# Side-chain swaps in a minibinder against a helix-turn-helix protein

The target was a helix-turn-helix domain protein from unclassified Caudoviricetes.

Target sequence: MQSIQTIVTRLVKNYLNNSGITQKTLAAALGITQPTLSRKLTGIRTWSLDELDQLIQIGVPIGLDVFGAAINEEYAQKESK

Starting minibinder, 87 residues: SLVARRAFEAMSPEAKRIAERILRENLRRVEARGGVSSKQEIARIVLGVLDETPEFDDLSAADRRLVVRFLFAEMEAVKEAYRRANQ

Backbone model:
Amino acid sequence: MQSIQTIVTRLVKNYLNNSGITQKTLAAALGITQPTLSRKLTGIRTWSLDELDQLIQIGVPIGLDVFGAAINEEYAQKESK
Amino acid sequence: SLVARRAFEAMSPEAKRIAERILRENLRRVEARGGVSSKQEIARIVLGVLDETPEFDDLSAADRRLVVRFLFAEMEAVKEAYRRANQ
Repeated sequence: MQSIQTIVTRLVKNYLNNSGITQKTLAAALGITQPTLSRKLTGIRTWSLDELDQLIQIGVPIGLDVFGAAINEEYAQKESK
Repeated sequence: SLVARRAFEAMSPEAKRIAERILRENLRRVEARGGVSSKQEIARIVLGVLDETPEFDDLSAADRRLVVRFLFAEMEAVKEAYRRANQ
């Protein structure tokens, strides 16, 4: 089952890939260090609500469809069990 | 916009100077390409210029977040202006 945290991380990875922006630049823009960003991208650390707001602000597509995707994954896994 | 003005007013004087310089370059790139129509295009311009601006990296974390908020808010207004001009 994918959590909201896992989905946001995937969206950030897609954002980096599509934009060509380095992790260094994204970390700087978020006001965090590059090692901290790397830990969030590997799942060792989570995204705060303030960071989710910042990600939305810069164009990471975190919206109602993200919450819907997490719910649908939960139902799909329950049906397969 | 109100978001941009509030962010700018909260910046240190150094952050204000850097933000204004980056915005000028952002606007130059928008003009050179003939406009901007999506948040993704805004992000490539804003973050691209930030990556080319070492002085931005020297700002405090709080100032960096304010500069980013300011730039994206201003660029959304630019996008809207181009959208209206095309109606």

The target's site was mostly helical and drew on three stretches: Tyr15 to Thr22, Lys24 to Ile32, and Asp53 to Gly59. Nothing was assayed; all structures and outcomes were computed predictions.

A script chose the swaps and applied them to the current lead, the best design so far. Below, residues belong to the binder unless labelled as the target's.

## Trial 1: p.Arg64Phe

Arg64, in helix 5, lay against target Ala28 and hydrogen-bonded to its backbone. For the p.Arg64Phe variant, predicted binding deteriorated sharply. No reliable pose emerged, perhaps because phenylalanine could not donate that bond.

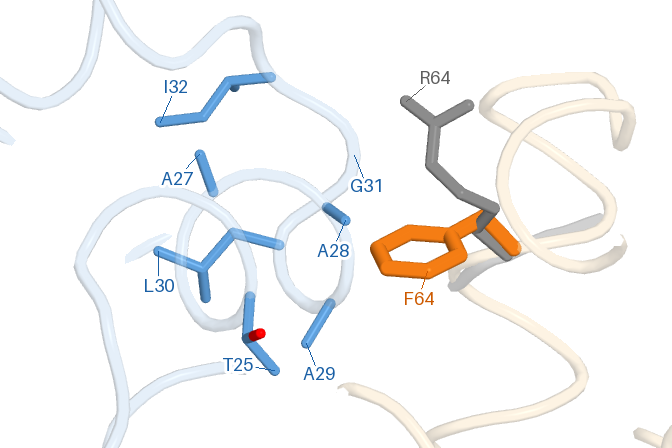
The p.Arg64Phe variant overlaid on the earlier pose near target Ala28 and Gly31, with the old side chain gray, the new orange and target residues blue. These views use one predicted model apiece and draw its polar contacts as dashes; only those that persist from model to model count as bonds in the text.

## Trial 2: p.Ala61Gly

Ala61, in helix 5, rested on target Gly31. The predicted affinity flag for p.Ala61Gly was up, and it became the current lead. Glycine only grazed target Gly31, so the contacts did not explain the gain.

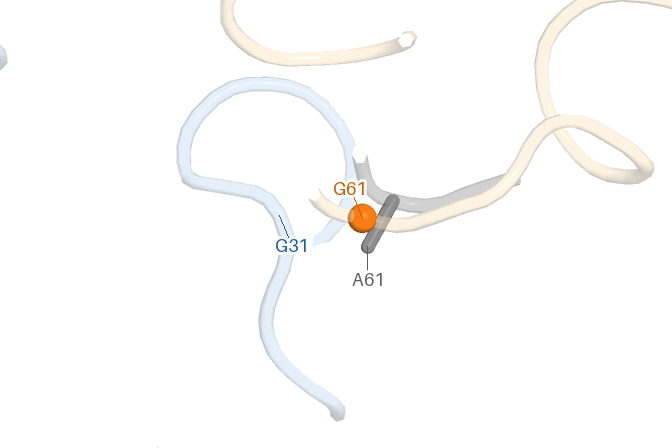
The p.Ala61Gly swap beside target Gly31.

## Trial 3: p.Phe56Met, p.Asp57Glu

In helix 4, Phe56 covered target Ala28 and Ala29, while Asp57 formed a salt bridge with target Lys24. With both swaps, the binder was predicted to hold the target less firmly. Glu57 kept the bridge and Arg65 gained a backbone hydrogen bond to target Gln54, but Met56 made no lasting contact. Losing the ring's packing was the likelier cause.

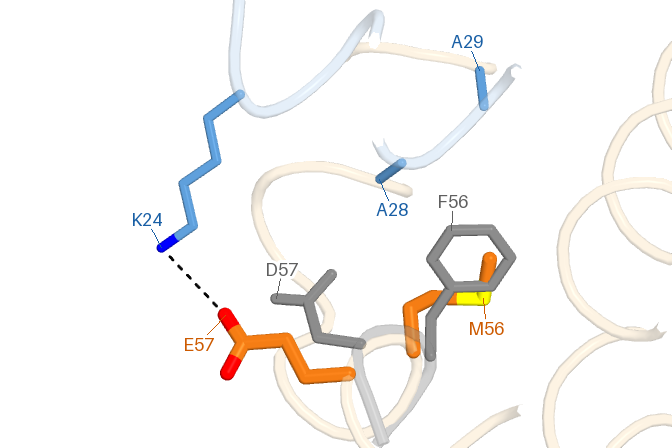
Swaps p.Phe56Met and p.Asp57Glu near target Lys24, Ala28 and Ala29.

## Trial 4: p.Arg64Ile, p.Val68Ile

Arg64 bonded to the backbone of target Ala28 and touched target Gly31; Val68, a turn along, met target Ala29. By prediction, this variant may well have bound far less tightly than the current lead. It could not be placed confidently, possibly because isoleucine also lacked arginine's donor groups.

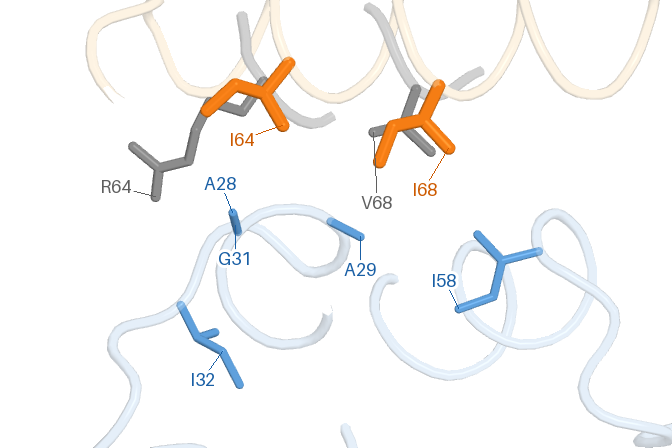
Swaps p.Arg64Ile and p.Val68Ile near target Ala28, Ala29 and Gly31.

## Trial 5: p.Lys39Phe, p.Val68Ile

Lys39, in helix 3, lay across target Ile58 and Gly59, and Val68 touched target Ala29. For this variant, modelled binding deteriorated greatly. No dependable pose remained, and neither swap could be singled out.

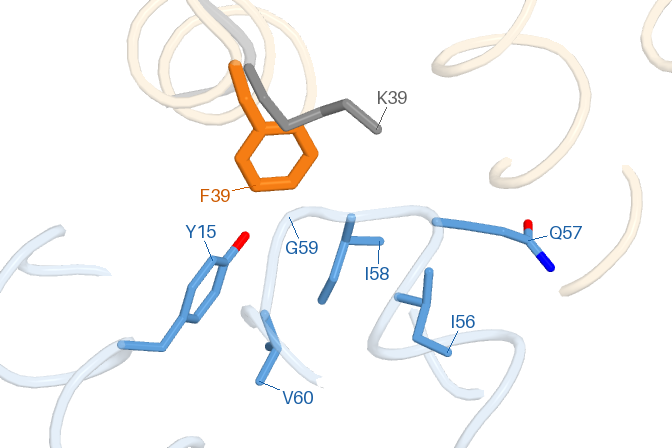
The p.Lys39Phe swap overlaid on the earlier pose near target Gln57, Ile58 and Gly59.

## Trial 6: p.Val68Ile, p.Phe72Tyr

Along helix 5, Val68 met target Ala29 and Phe72 met target Gln57 and Ile58. Predicted affinity was flagged steeply down. The pose became uncertain; an added methyl and hydroxyl may have fitted poorly together on this largely nonpolar patch.

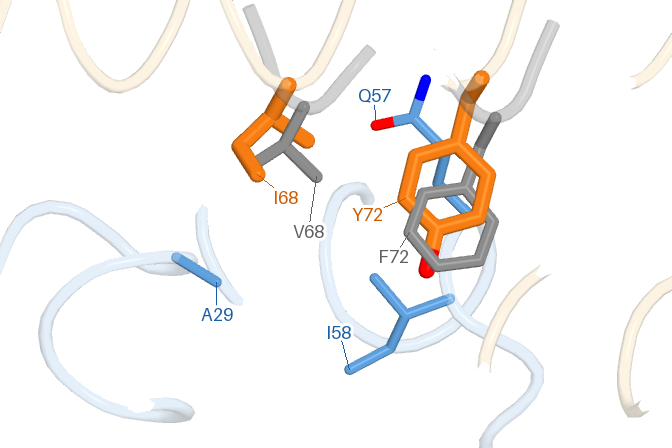
Swaps p.Val68Ile and p.Phe72Tyr near target Ala29, Gln57 and Ile58.

## Trial 7: p.Leu47Phe, p.Phe56Trp

Leu47, in helix 3, contacted target Tyr15 and Ile21; Phe56 covered target Ala28 and Ala29. With both enlarged, the modelled binder held the target less firmly.

Phe47 additionally reached target Thr25, Ala29 and Ile58, Trp56 kept both alanines, and Arg65 and Arg69 gained hydrogen bonds to target Gln54. However, Arg64 lost its bond to target Ala28, which may have outweighed those gains.

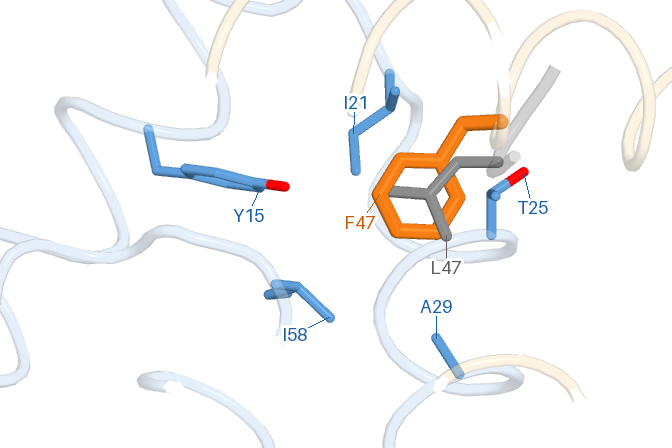
The p.Leu47Phe swap among target Tyr15, Ile21, Thr25, Ala29 and Ile58.

## Trial 8: p.Asp57Trp, p.Arg64Met

Asp57 paired with target Lys24, and Arg64 bonded to the backbone of target Ala28. The model suggested this variant may well have bound much less tightly than the current lead. It found no convincing pose, plausibly because neither new side chain could sustain the polar link it replaced.

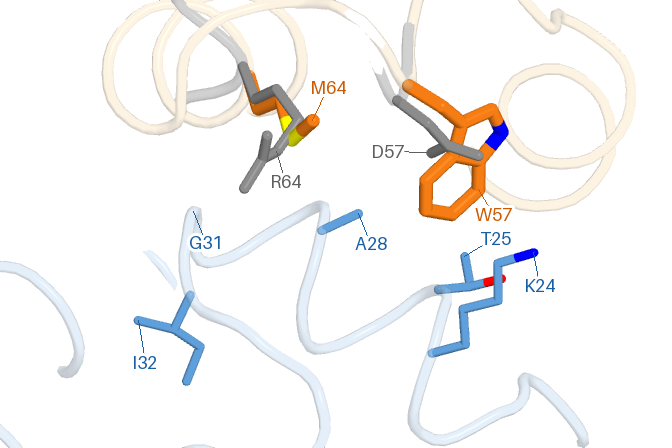
Swaps p.Asp57Trp and p.Arg64Met near target Lys24, Ala28 and Gly31.

## Trial 9: p.Ala43Trp, p.Arg65Met

Ala43, in helix 3, skimmed target Tyr15 and Ile58; Arg65, in helix 5, leaned on target Leu30 and Gln54. For this pair, computed binding deteriorated severely. Placement was unreliable, and either tryptophan's bulk or the loss of arginine could have been responsible.

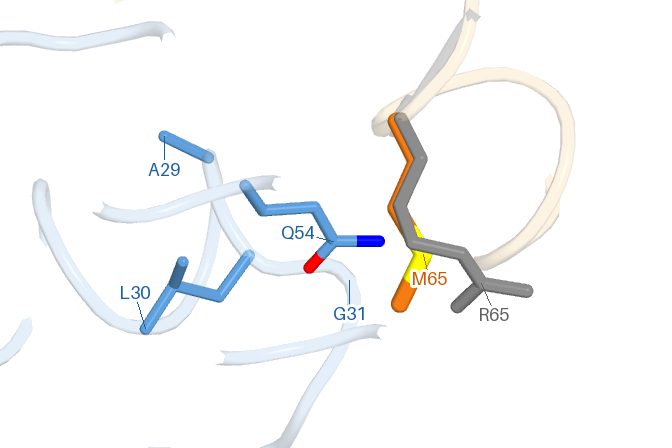
The p.Arg65Met swap overlaid on the earlier pose near target Leu30 and Gln54.

## Trial 10: p.Leu27Lys, p.Leu47Phe

Leu27, in helix 2, had no persistent target contact, while Leu47 touched target Tyr15 and Ile21. The predicted affinity flag went up, and both swaps entered the current lead.

Lys27 stayed off the interface, and Phe47 again extended to target Thr25, Ala29 and Ile58. Arg65 gained a backbone hydrogen bond to target Gln54, though Phe56 left target Ala29 and Arg69 left target Gln57. The ring probably filled the hydrophobic patch better than leucine, but Lys27 may also have contributed.

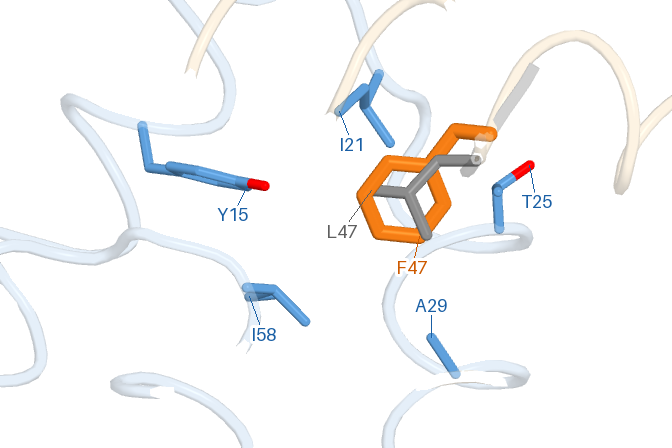
The p.Leu47Phe swap with target Tyr15, Ile21, Thr25, Ala29 and Ile58.

## Trial 11: p.Asp51Glu, p.Asp57Phe

Asp51, in helix 3, hydrogen-bonded to target Thr25; Asp57 by now only brushed target Ala28. With these swaps, the binder was predicted to hold the target more firmly, and both were carried forward.

Glu51 kept the bond, Phe57 spread over target Lys24, Thr25 and Ala28, and Lys39 regained its starting bond to the backbone of target Gln57. Trading an underused charge for aromatic packing plausibly helped, although neither swap was tested alone.

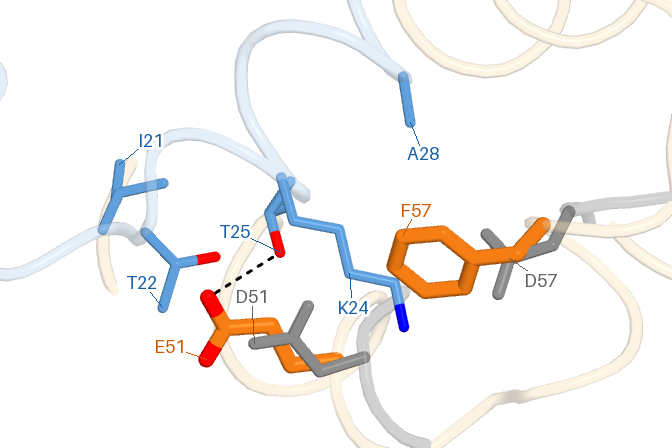
Swaps p.Asp51Glu and p.Asp57Phe near target Lys24, Thr25 and Ala28.

## Trial 12: p.Phe47Trp

Phe47 sat among target Tyr15, Ile21, Thr25, Ala29 and Ile58. Taken alone, p.Phe47Trp was predicted to bind about as tightly as the current lead, and was not kept. Trp47 retained those contacts and hydrogen-bonded to target Tyr15, but Lys39 came off target Ile58, perhaps cancelling the benefit.

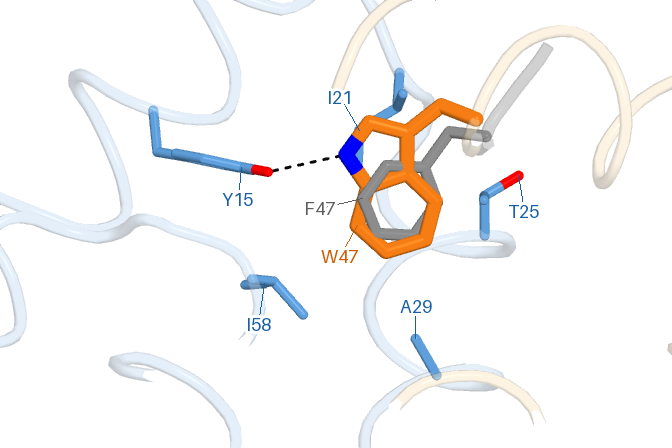
The p.Phe47Trp swap near target Tyr15, Ile21 and Ile58.

## Trial 13: p.Phe47Trp, p.Glu51Leu

Phe47 occupied the patch around target Tyr15, and Glu51 bonded to target Thr25. For this variant, expected binding deteriorated sharply.

Leu51 touched target Thr25 without bonding. Trp47 bonded to target Tyr15 but missed target Ile58, and Lys39 lost target Gln57, Ile58 and Gly59. Since Trp47 alone had been tolerated, losing the acceptor at position 51 was the likely cause.

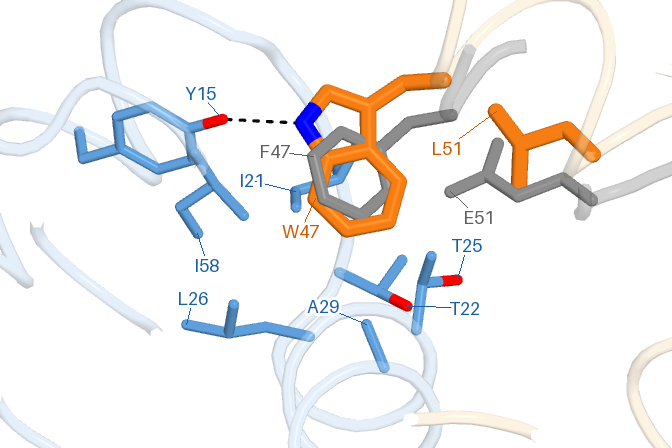
Swaps p.Phe47Trp and p.Glu51Leu near target Tyr15, Thr25 and Ile58.

## Trial 14: p.Arg44Leu, p.Glu51Tyr

From helix 3, Arg44 hydrogen-bonded to the backbone of target Asn18, and Glu51 to target Thr25. Computed affinity was flagged far down. Leu44 merely grazed target Ser19, and Tyr51 scarcely met target Thr25, so polar anchors had apparently been lost with little packing in return.

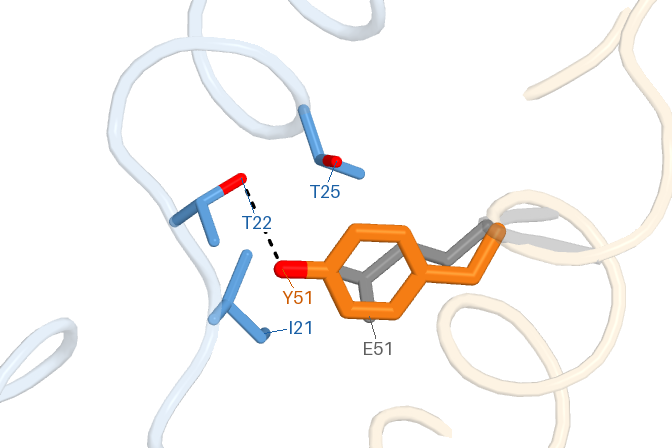
The p.Glu51Tyr swap near target Ile21, Thr22 and Thr25.

## Trial 15: p.Val68His

Val68 rested against target Ala29. With p.Val68His, the modelled binder held the target much less firmly. His68 touched target Ala29 and Ile58, but Lys39 lost target Ile58, Arg65 its bond to target Gln54, and Arg69 its salt bridge with target Asp53. A larger, polar ring probably suited this nonpolar spot badly and disturbed its neighbours.

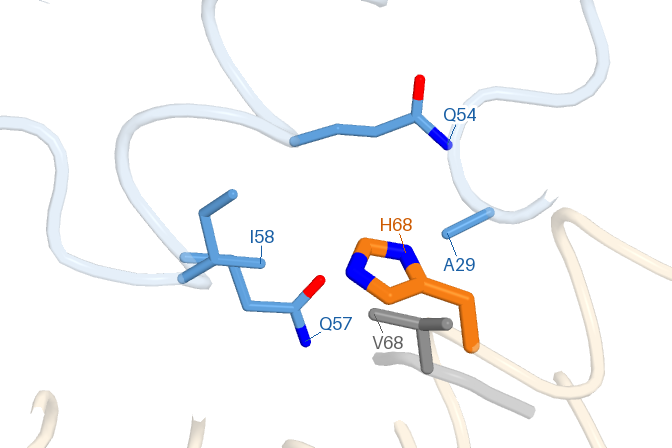
The p.Val68His swap near target Ala29, Gln54 and Ile58.

## Trial 16: p.Glu51Asp, p.Arg69Trp

Glu51 bonded to target Thr25; Arg69, in helix 5, paired with target Asp53 and bonded to target Gln54. By prediction, the variant may well have bound as tightly as the current lead, which stayed.

Asp51 kept its hydrogen bond. Trp69 lay over target Asp53, Gln54 and Gln57, with a backbone hydrogen bond to the last, possibly compensating for the lost salt bridge.

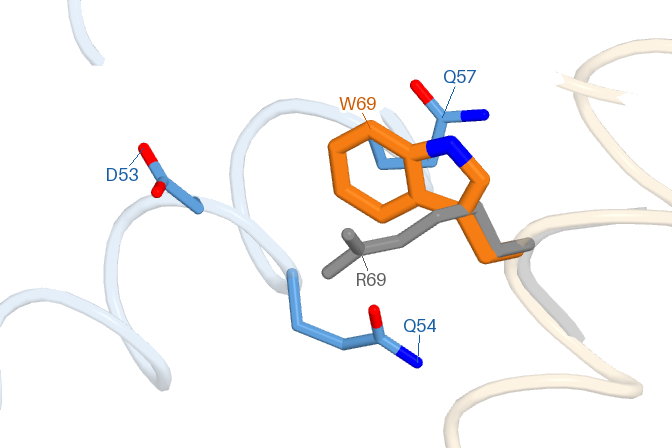
The p.Arg69Trp swap beside target Asp53, Gln54 and Gln57.

## Trial 17: p.Phe56Leu

Phe56 covered target Ala28. For p.Phe56Leu, predicted binding deteriorated. Leu56 hardly reached that alanine, and Phe57 lost target Thr25, suggesting that the ring at 56 both supplied packing and positioned its neighbour.

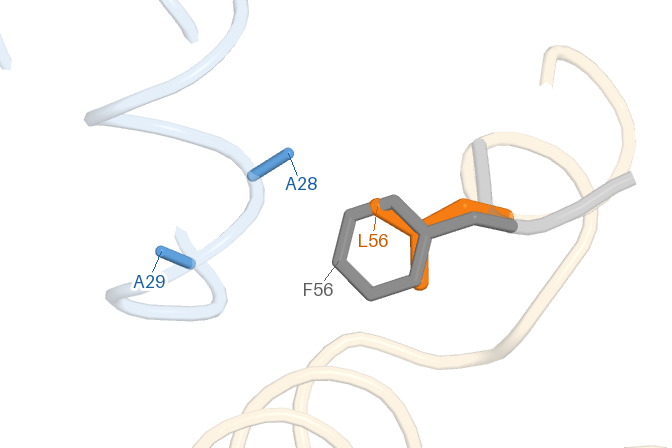
The p.Phe56Leu swap near target Ala28 and Ala29.

## Trial 18: p.Arg65Lys, p.Val68Ile

Arg65 touched target Leu30 and Gly31 and made a backbone hydrogen bond to target Gln54; Val68 met target Ala29. The predicted affinity flag was roughly flat, and neither swap was kept.

Both new residues retained their predecessors' partners, though positions 65 and 69 no longer hydrogen-bonded to target Gln54. Ile68 was tolerated here, so its earlier losses may have reflected the accompanying swaps or the earlier lead.

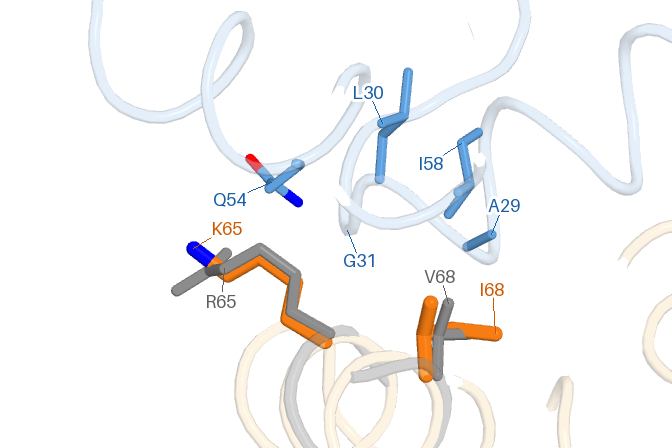
Swaps p.Arg65Lys and p.Val68Ile near target Ala29, Leu30, Gly31 and Gln54.

## The final design

The best design came from trial 11 and carried p.Leu27Lys, p.Leu47Phe, p.Asp51Glu, p.Asp57Phe and p.Ala61Gly. It was predicted to bind far better than the start, with a confidently modelled interface.

Final sequence: SLVARRAFEAMSPEAKRIAERILRENKRRVEARGGVSSKQEIARIVFGVLEETPEFFDLSGADRRLVVRFLFAEMEAVKEAYRRANQ

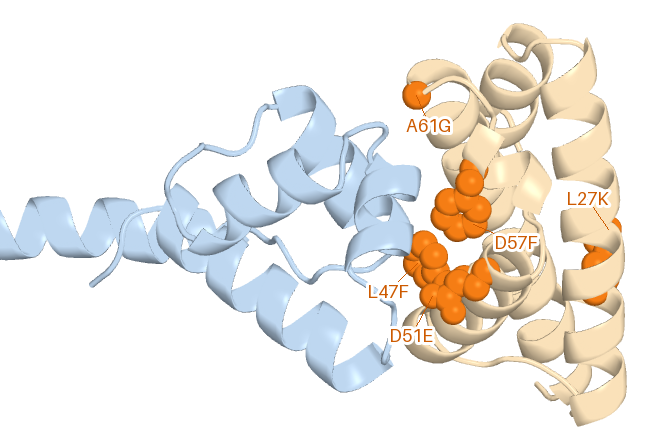
The final complex, target pale blue and binder pale orange, with side chains that differ from the start as orange spheres.

## What this target wants from a binder

The predictions favored aromatic packing: phenylalanine or tryptophan at 47 among target Tyr15, Ile21 and Ile58, and phenylalanines at 56 and 57 around target Ala28. Position 68 suited a compact aliphatic side chain against target Ala29, and glycine beat alanine at 61 for unclear reasons.

They also favored polar anchors, especially Arg64 on the backbone of target Ala28 and an acidic residue at 51 for target Thr25. Lys39, Arg44 and Phe72 contributed contacts but were never swapped alone. Lysine at 65 and tryptophan at 69 were tolerated within paired swaps.

The predictions argued against hydrophobic replacements at 64 or 51, methionine or leucine at 56, and histidine at 68. Extra contact from a bigger side chain did not reliably help when existing hydrogen bonds were lost.